Nanobody design against a Burkholderia phage tail assembly chaperone

The target was a phage tail assembly chaperone from the Burkholderia cepacia complex, possibly a single domain of it.

Target sequence: MCEHATAAEKMLCGDFTHDAMVEVVLDLFPAAAHGRDFLVAHHIATDGEQSGDPFFMQWKLPDEQPDPLKLKALFEADRAKYVGRLARSFRDACLAWSDGKANVPSDAPESVKTRVSLWAIYRQALRDIPEQAGFPLNIKWPAIPDEFAAGT

Starting nanobody, numbered sequentially along the chain: EVQLQASGGGFVQPGGSLRLSCAASGSTGSINIIGWFRQAPGKEREFVSAISWGGDVYSYYADSVKGRFTISRDNSKNTVYLQMNSLRAEDTATYYCAPANESFGFSEEDYWGQGTQVTVSS

Here is the predicted structure of the unmutated complex.
């Protein structure tokens, strides 16, 4: 689910998250797949955020299981690379979620056409995220178009 | 919302066996996985085993227990079992069970209750 700016900023703001650990593993083992060849899990605090470092639940590859501390060190040594991949994946999920919202029949009312134009602007801003000066460590995520006030 | 209660711990000699139970109650509909964790005095909590809740059965094991422990479930009793065989001194710990969602996020300690003590000693 694409819970836009705030969720993305928390997931991508530099902590060694579950998703970050998966990306480091895939860098070391490019043919592997999360869920098929290995499983990563994490604890959740009462506020719903990850608590502590992630860990392996399963490792099926013939290679020795990587040390999570070494994976964390690899992530920290190249944060921009991993955060950039995560940002692009999240951006692509937002594009997939919003697919079709910019499509409207030519005979639709003007209020519908105006709303569809806002979705097209939103989707273009998503595509342009990698061109931001702050990419990938300081991204300004576009707001979801809202025909009514935000939070309704 | 969901309550998990671990039980079945005890004292056992090395090489012995124990079966732990994790009974689920309350709002169990959001549970996708139930996991077992353990914590020995002065050590960090560590993952032991996990099993899918509902649907097809998938099970997961830490390397240190693979081949010795077997996780199972009984849906009619809303209960997960951990059969522990070939017990060793290093298996001595308090054992906890915790629910997780499909993102493999397990709740914090205060959702896991008091746990059940397993002591392996001659």
């Amino acid at each position: 689910m694409c819970e836009h700016a705030t969720a993305a900023e928390k997931m991508l703001c530099g902590d060694f998250t579950h998703d970050a650990m998966v990306e480091v593993v895939l860098d070391l083992f490019p043919a592997a797949a999360h869920g098929r060849d290995f499983l990563v899990a994490h604890h959740i605090a009462t506020d719903g955020e990850q608590s502590g470092d992630p860990f392996f639940m399963q490792w099926k590859l013939p290679d020795e299981q990587p040390d999570p501390l070494k994976l964390k060190a690899l992530f920290e040594a190249d944060r921009a690379k991993y955060v950039g991949r995560l940002a692009r994946s999240f951006r692509d999920a937002c594009l997939a979620w919003s697919d079709g919202k910019a499509n409207v029949p030519s005979d639709a009312p003007e209020s519908v056409k105006t709303r569809v134009s806002l979705w097209a602007i939103y989707r273009q801003a998503l595509r342009d995220i990698p061109e931001q000066a702050g990419f990938p460590l300081n991204i300004k995520w576009p707001a979801i178009p809202d025909e009514f006030a935000a939070g309704t | 919302e969901v309550q998990l209660q671990a039980s079945g711990g005890g004292f056992v000699q090395p090489g012995g066996s124990l079966r732990l139970s994790c009974a689920a109650s309350g709002s169990t509909g959001s549970i996708n996985i139930i996991g077992w964790f353990r914590q020995a005095p002065g050590k960090e909590r560590e993952f032991v085993s996990a099993i899918s809740w509902g649907g097809d059965v998938y099970s997961y094991y830490a390397d240190s227990v693979k081949g010795r422990f077997t996780i199972s479930r009984d849906n009619s009793k809303n209960t997960v079992y951990l059969q522990m065989n070939s017990l060793r001194a290093e298996d001595t710990a308090t054992y906890y069970c915790a629910p997780a969602n499909e993102s493999f996020g397990f709740s914090e300690e205060d959702y896991w209750g008091q746990g059940t003590q397993v002591t392996v000693s001659s």

All structures and binding effects below, however plausible, were computed rather than measured.

Step 1. F106L and E108R changed the binder's CDR3. F106 had packed against target A41 and M57 and formed backbone hydrogen bonds with H42 and I44, while E108 had hydrogen-bonded to the target's I44 backbone and S51. In this binder, the pair was predicted to reduce binding sharply. No reliable pose emerged, so the starting design stayed. Losing the ring or reversing the charge could have been responsible.

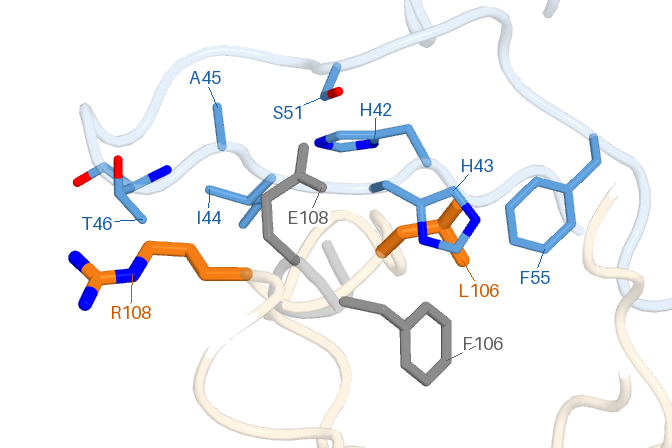
F106L and E108R overlaid on the earlier pose near target H42 to T46, S51 and F55, with old side chains gray, new ones orange and target residues blue. Only one of the repeated predictions is pictured each time, with dashes for its possible hydrogen bonds; the text counts only contacts that most of the models share.

Step 2. S103K replaced a CDR3 serine that had only grazed target H18 and H42. The mutation was predicted to be favorable for binding and gave the new working design. The lysine made the same faint contacts, which did not explain the gain. Elsewhere, binder K66 acquired a hydrogen bond to the backbone of target W59, so the effect may have been indirect.

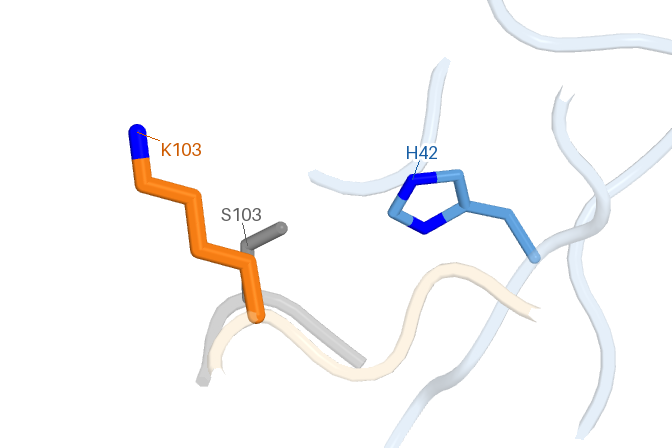
S103K beside target H42.

Step 3. G105N and F106N altered adjacent CDR3 residues. G105 had brushed target H42 and I44, and F106, alongside its backbone bonds, had packed against target A41, F55 and M57. With both in place, the binder was predicted to fall far short of the working design. It had no dependable pose and was dropped. Asparagine probably suited that hydrophobic patch poorly, though either mutation could have contributed.

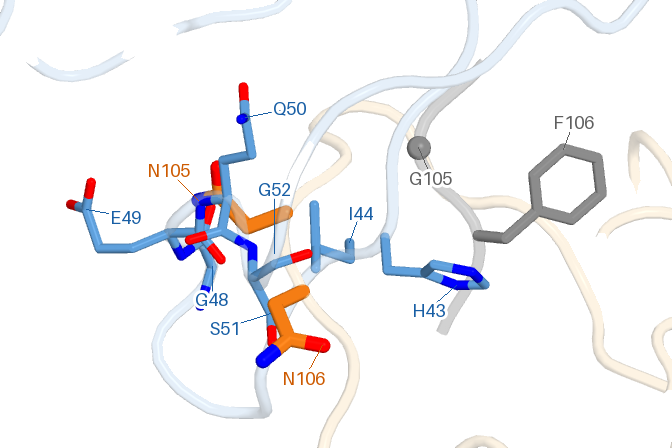
G105N and F106N overlaid on the earlier pose near target H43, I44 and G48 to G52.

Step 4. F106I alone replaced the ring lying against target A41, F55 and M57. Following this mutation, the modelled complex was much less stable. The binder could not be placed with confidence, and F106 was kept. Hydrophobicity alone seemed insufficient: a shorter, β-branched side chain probably could not cover the surface as a flat ring did.

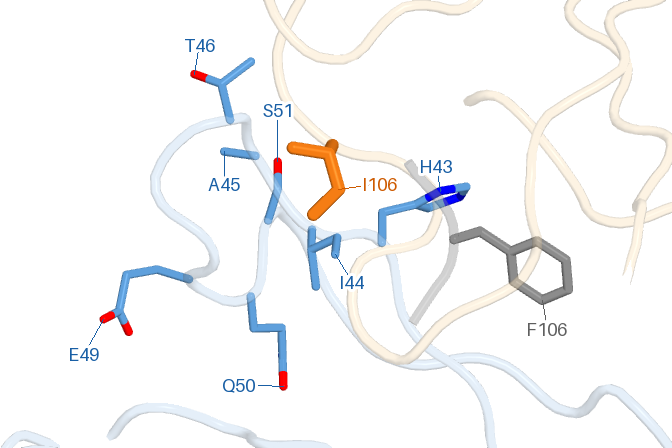
F106I overlaid on the earlier pose near target H43 to T46 and E49 to S51.

Step 5. I33A shortened a CDR1 residue that had lightly touched target M57, and E102Y replaced a CDR3 residue with no lasting target contact. Applied to the working design, the pair strongly disfavored predicted binding. It yielded no trustworthy pose and was discarded. Such sparse contacts did not account for the loss, although either residue might have supported the shape of CDR3.

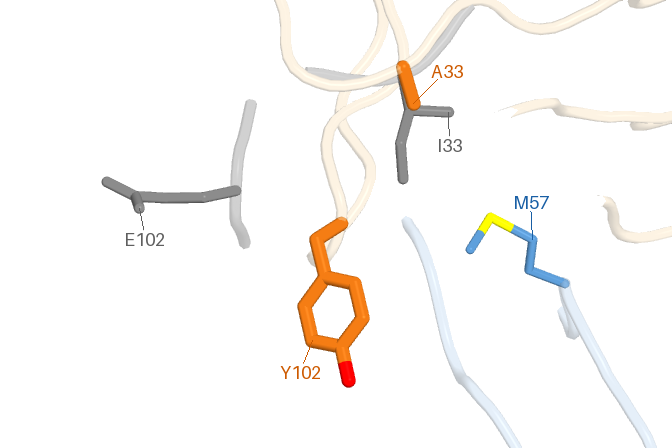
I33A and E102Y overlaid on the earlier pose near target M57.

Step 6. G105N was paired with Y111V in CDR3. The glycine had skimmed target H42 and I44, and the tyrosine had rested against target T46. Once both were made, the computed interaction was severely undermined. The pose was uncertain, and neither mutation was kept. Asparagine may have crowded the neighboring backbone bonds, or valine may have been too short to reach T46.

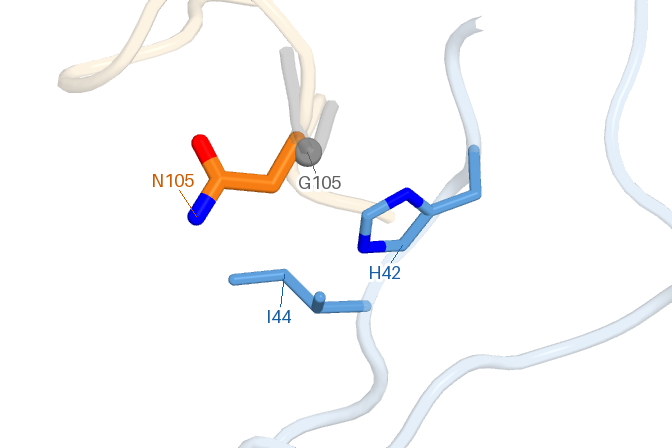
G105N beside target H42 and I44.

Step 7. F104L and F106M removed both CDR3 phenylalanines. F104 had packed against target L39, A41 and M57 and bonded to the H42 backbone, and F106 had covered target A41, F55 and M57. In this binder, the mutations greatly reduced predicted binding. No convincing pose was found, and both rings stayed. Given step 4, losing F106 might have been enough, leaving the effect of L104 unknown.

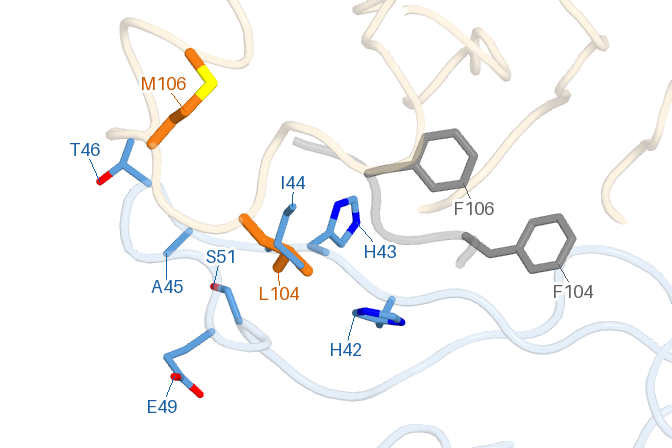
F104L and F106M overlaid on the earlier pose near target H42 to T46, E49 and S51.

Step 8. F104G removed the CDR3 side chain that had lain against target L39, A41 and M57. It was predicted to be highly unfavorable for binding. The variant lacked a credible pose and was set aside. Glycine presumably left that patch uncovered and loosened the backbone that had bonded to target H42.

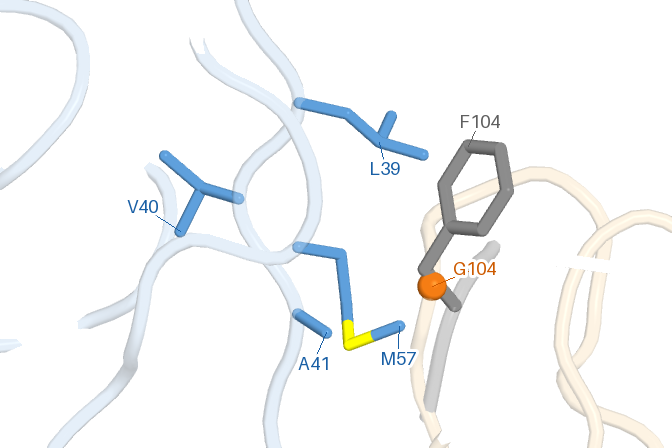
F104G beside target L39, V40, A41 and M57.

Step 9. I33T in CDR1 accompanied G105F in CDR3. I33 had made marginal contact with target M57, as had G105 with target H42 and I44. With these in place, the modelled binder appeared to underperform the working design badly. It had no reliable pose and was rejected. A ring at 105 may have been too bulky so near the target backbone, but a cost from I33T could not be excluded.

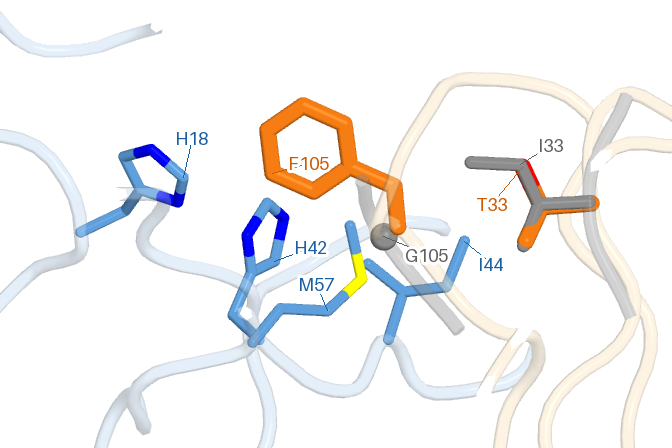
I33T and G105F overlaid on the earlier pose near target H18, H42, I44 and M57.

Step 10. V57I changed a CDR2 residue with no persistent target contact, and S107Y replaced a CDR3 serine that had just reached target I44. Following these mutations, the complex was predicted to be more stable, and both entered the working design. Binder Y107 packed against target I44, while binder I57 still made no regular contact. The ring's cover of a hydrophobic side chain was the likelier cause, though neither mutation was tested alone.

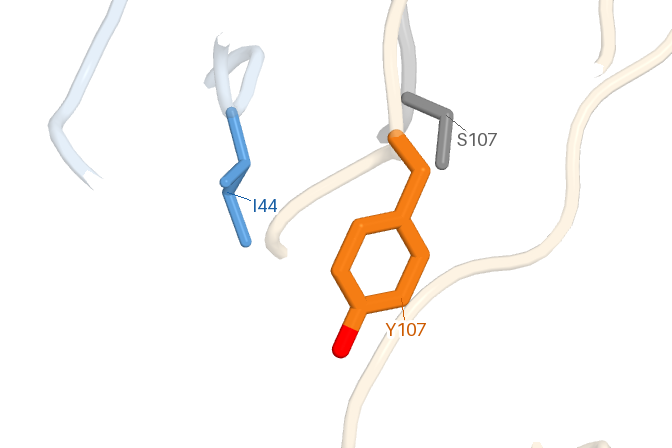
S107Y beside target I44.

Step 11. K103R exchanged the CDR3 lysine, in faint contact with target H18 and H42, for another basic residue. Applied to the working design, it was roughly neutral for predicted binding, and K103 stayed. The arginine formed a salt bridge with target D19. The cost of desolvating the charges and ordering a long side chain may have offset that attraction.

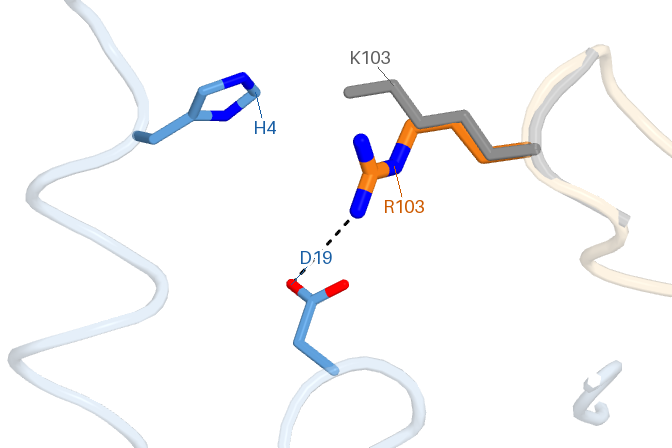
K103R near target H4 and D19.

Step 12. G105R and F106L replaced the CDR3 glycine bordering target H42 and I44 and the ring then packed against target A41 and M57. Once they were made, the predicted interaction was greatly weakened. The pose was unresolved, and the pair was dropped. Crowding at 105 and lost aromatic packing at 106 were both plausible reasons.

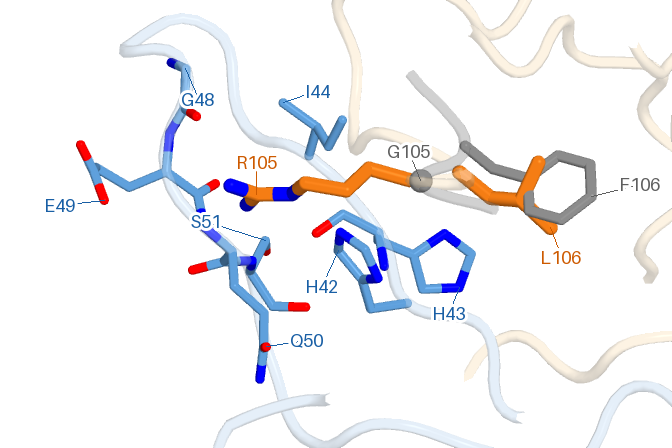
G105R and F106L overlaid on the earlier pose near target H42 to I44 and G48 to S51.

Step 13. A50L enlarged a CDR2 residue that had grazed target M57. E108Y replaced the CDR3 glutamate that had hydrogen-bonded to the target's I44 backbone and S51. In this binder, the pair was computed to reduce binding steeply. No dependable pose remained, and neither was adopted. Leucine may have crowded M57, or tyrosine may have disrupted the S51 bond.

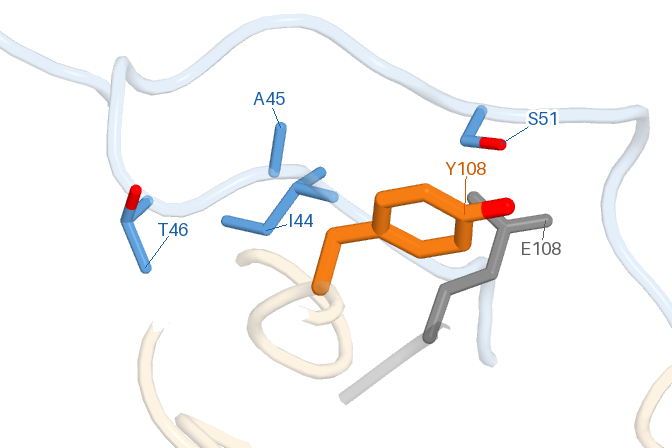
E108Y near target I44, A45, T46 and S51.

Step 14. F104Q and E109G changed CDR3. F104 had packed against target L39, A41 and M57 and bonded to the H42 backbone, whereas E109 had no consistent target contact. The pair was predicted to be favorable for binding and joined the working design. Q104 kept all those contacts, and G109 lightly touched target T46. Unlike glycine at 104, glutamine apparently had enough length to cover the patch. G109 may have relaxed the loop or removed an unhelpful charge, so the gain could not be assigned to either.

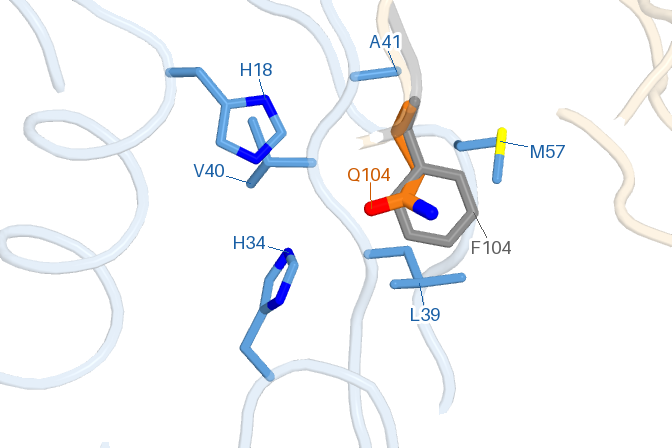
F104Q near target H18, H34, L39 to A41 and M57.

Step 15. G105T added a small branched side chain where CDR3 had brushed target H42 and I44. With it in place, the binder was predicted to underperform the working design, and G105 stayed. T105 packed against both residues, binder F106 gained contact with target H43, and binder R45 hydrogen-bonded to target S51, including its backbone. These extra contacts did not explain the loss. Threonine may have strained a backbone conformation that glycine adopted easily.

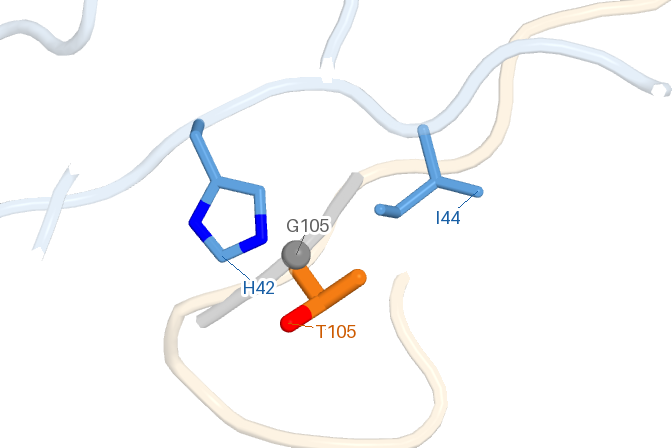
G105T beside target H42 and I44.

Step 16. S59I changed a CDR2 residue with no sustained target contact. E108P replaced the CDR3 glutamate that had packed against target H43 and I44 and hydrogen-bonded to the I44 backbone and S51. Following these mutations, the modelled complex was far less stable. It had no reliable pose, and the working design stood. Proline, lacking both a backbone NH and a polar side chain, probably disrupted those bonds, though S59I may have contributed.

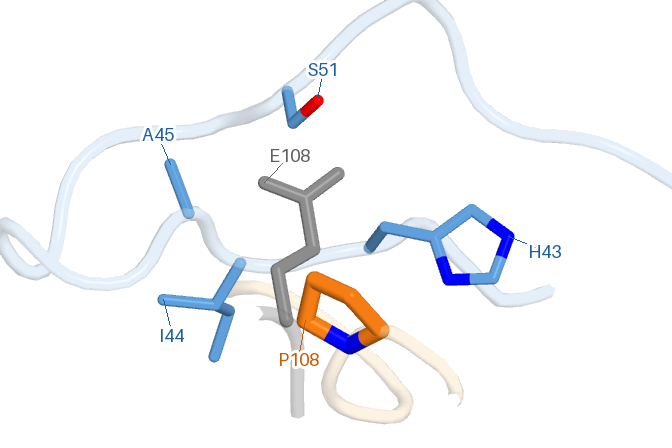
E108P near target H43, I44, A45 and S51.

The best design came from step 14 and carried V57I, S103K, F104Q, S107Y and E109G. Its predicted binding was far better than the starting design's, and its interface was modelled with moderate confidence.

Final sequence: EVQLQASGGGFVQPGGSLRLSCAASGSTGSINIIGWFRQAPGKEREFVSAISWGGDIYSYYADSVKGRFTISRDNSKNTVYLQMNSLRAEDTATYYCAPANEKQGFYEGDYWGQGTQVTVSS

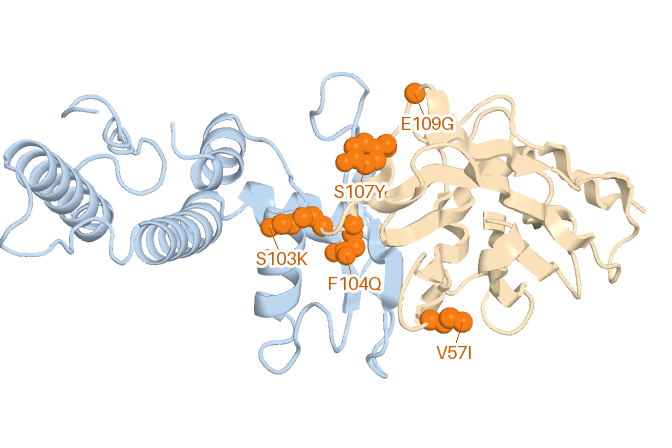
The final complex, with the target pale blue, the binder pale orange and side chains that differ from the start as orange spheres.

The predictions favored a CDR3 whose residues 104, 106 and 108 formed backbone hydrogen bonds along the target strand at H42 and I44. Binder position 106 preferred phenylalanine against target A41, F55 and M57. Position 104 needed a side chain long enough to cover target L39, A41 and M57, and glutamine served. Glycine suited 105, while glutamate at 108, replaced only in paired mutations, bonded to target S51. Tyrosine at 107 over target I44 and glycine at 109 each belonged to a favorable pair, and lysine or arginine suited 103. The framework aromatics F37, F47, Y60 and W112, never mutated, together covered target L39, H43, F55, M57 and Q58. The predictions argued against losing the ring at 106, removing the side chain at 104, adding bulk at 105, or assuming that more contacts meant tighter binding.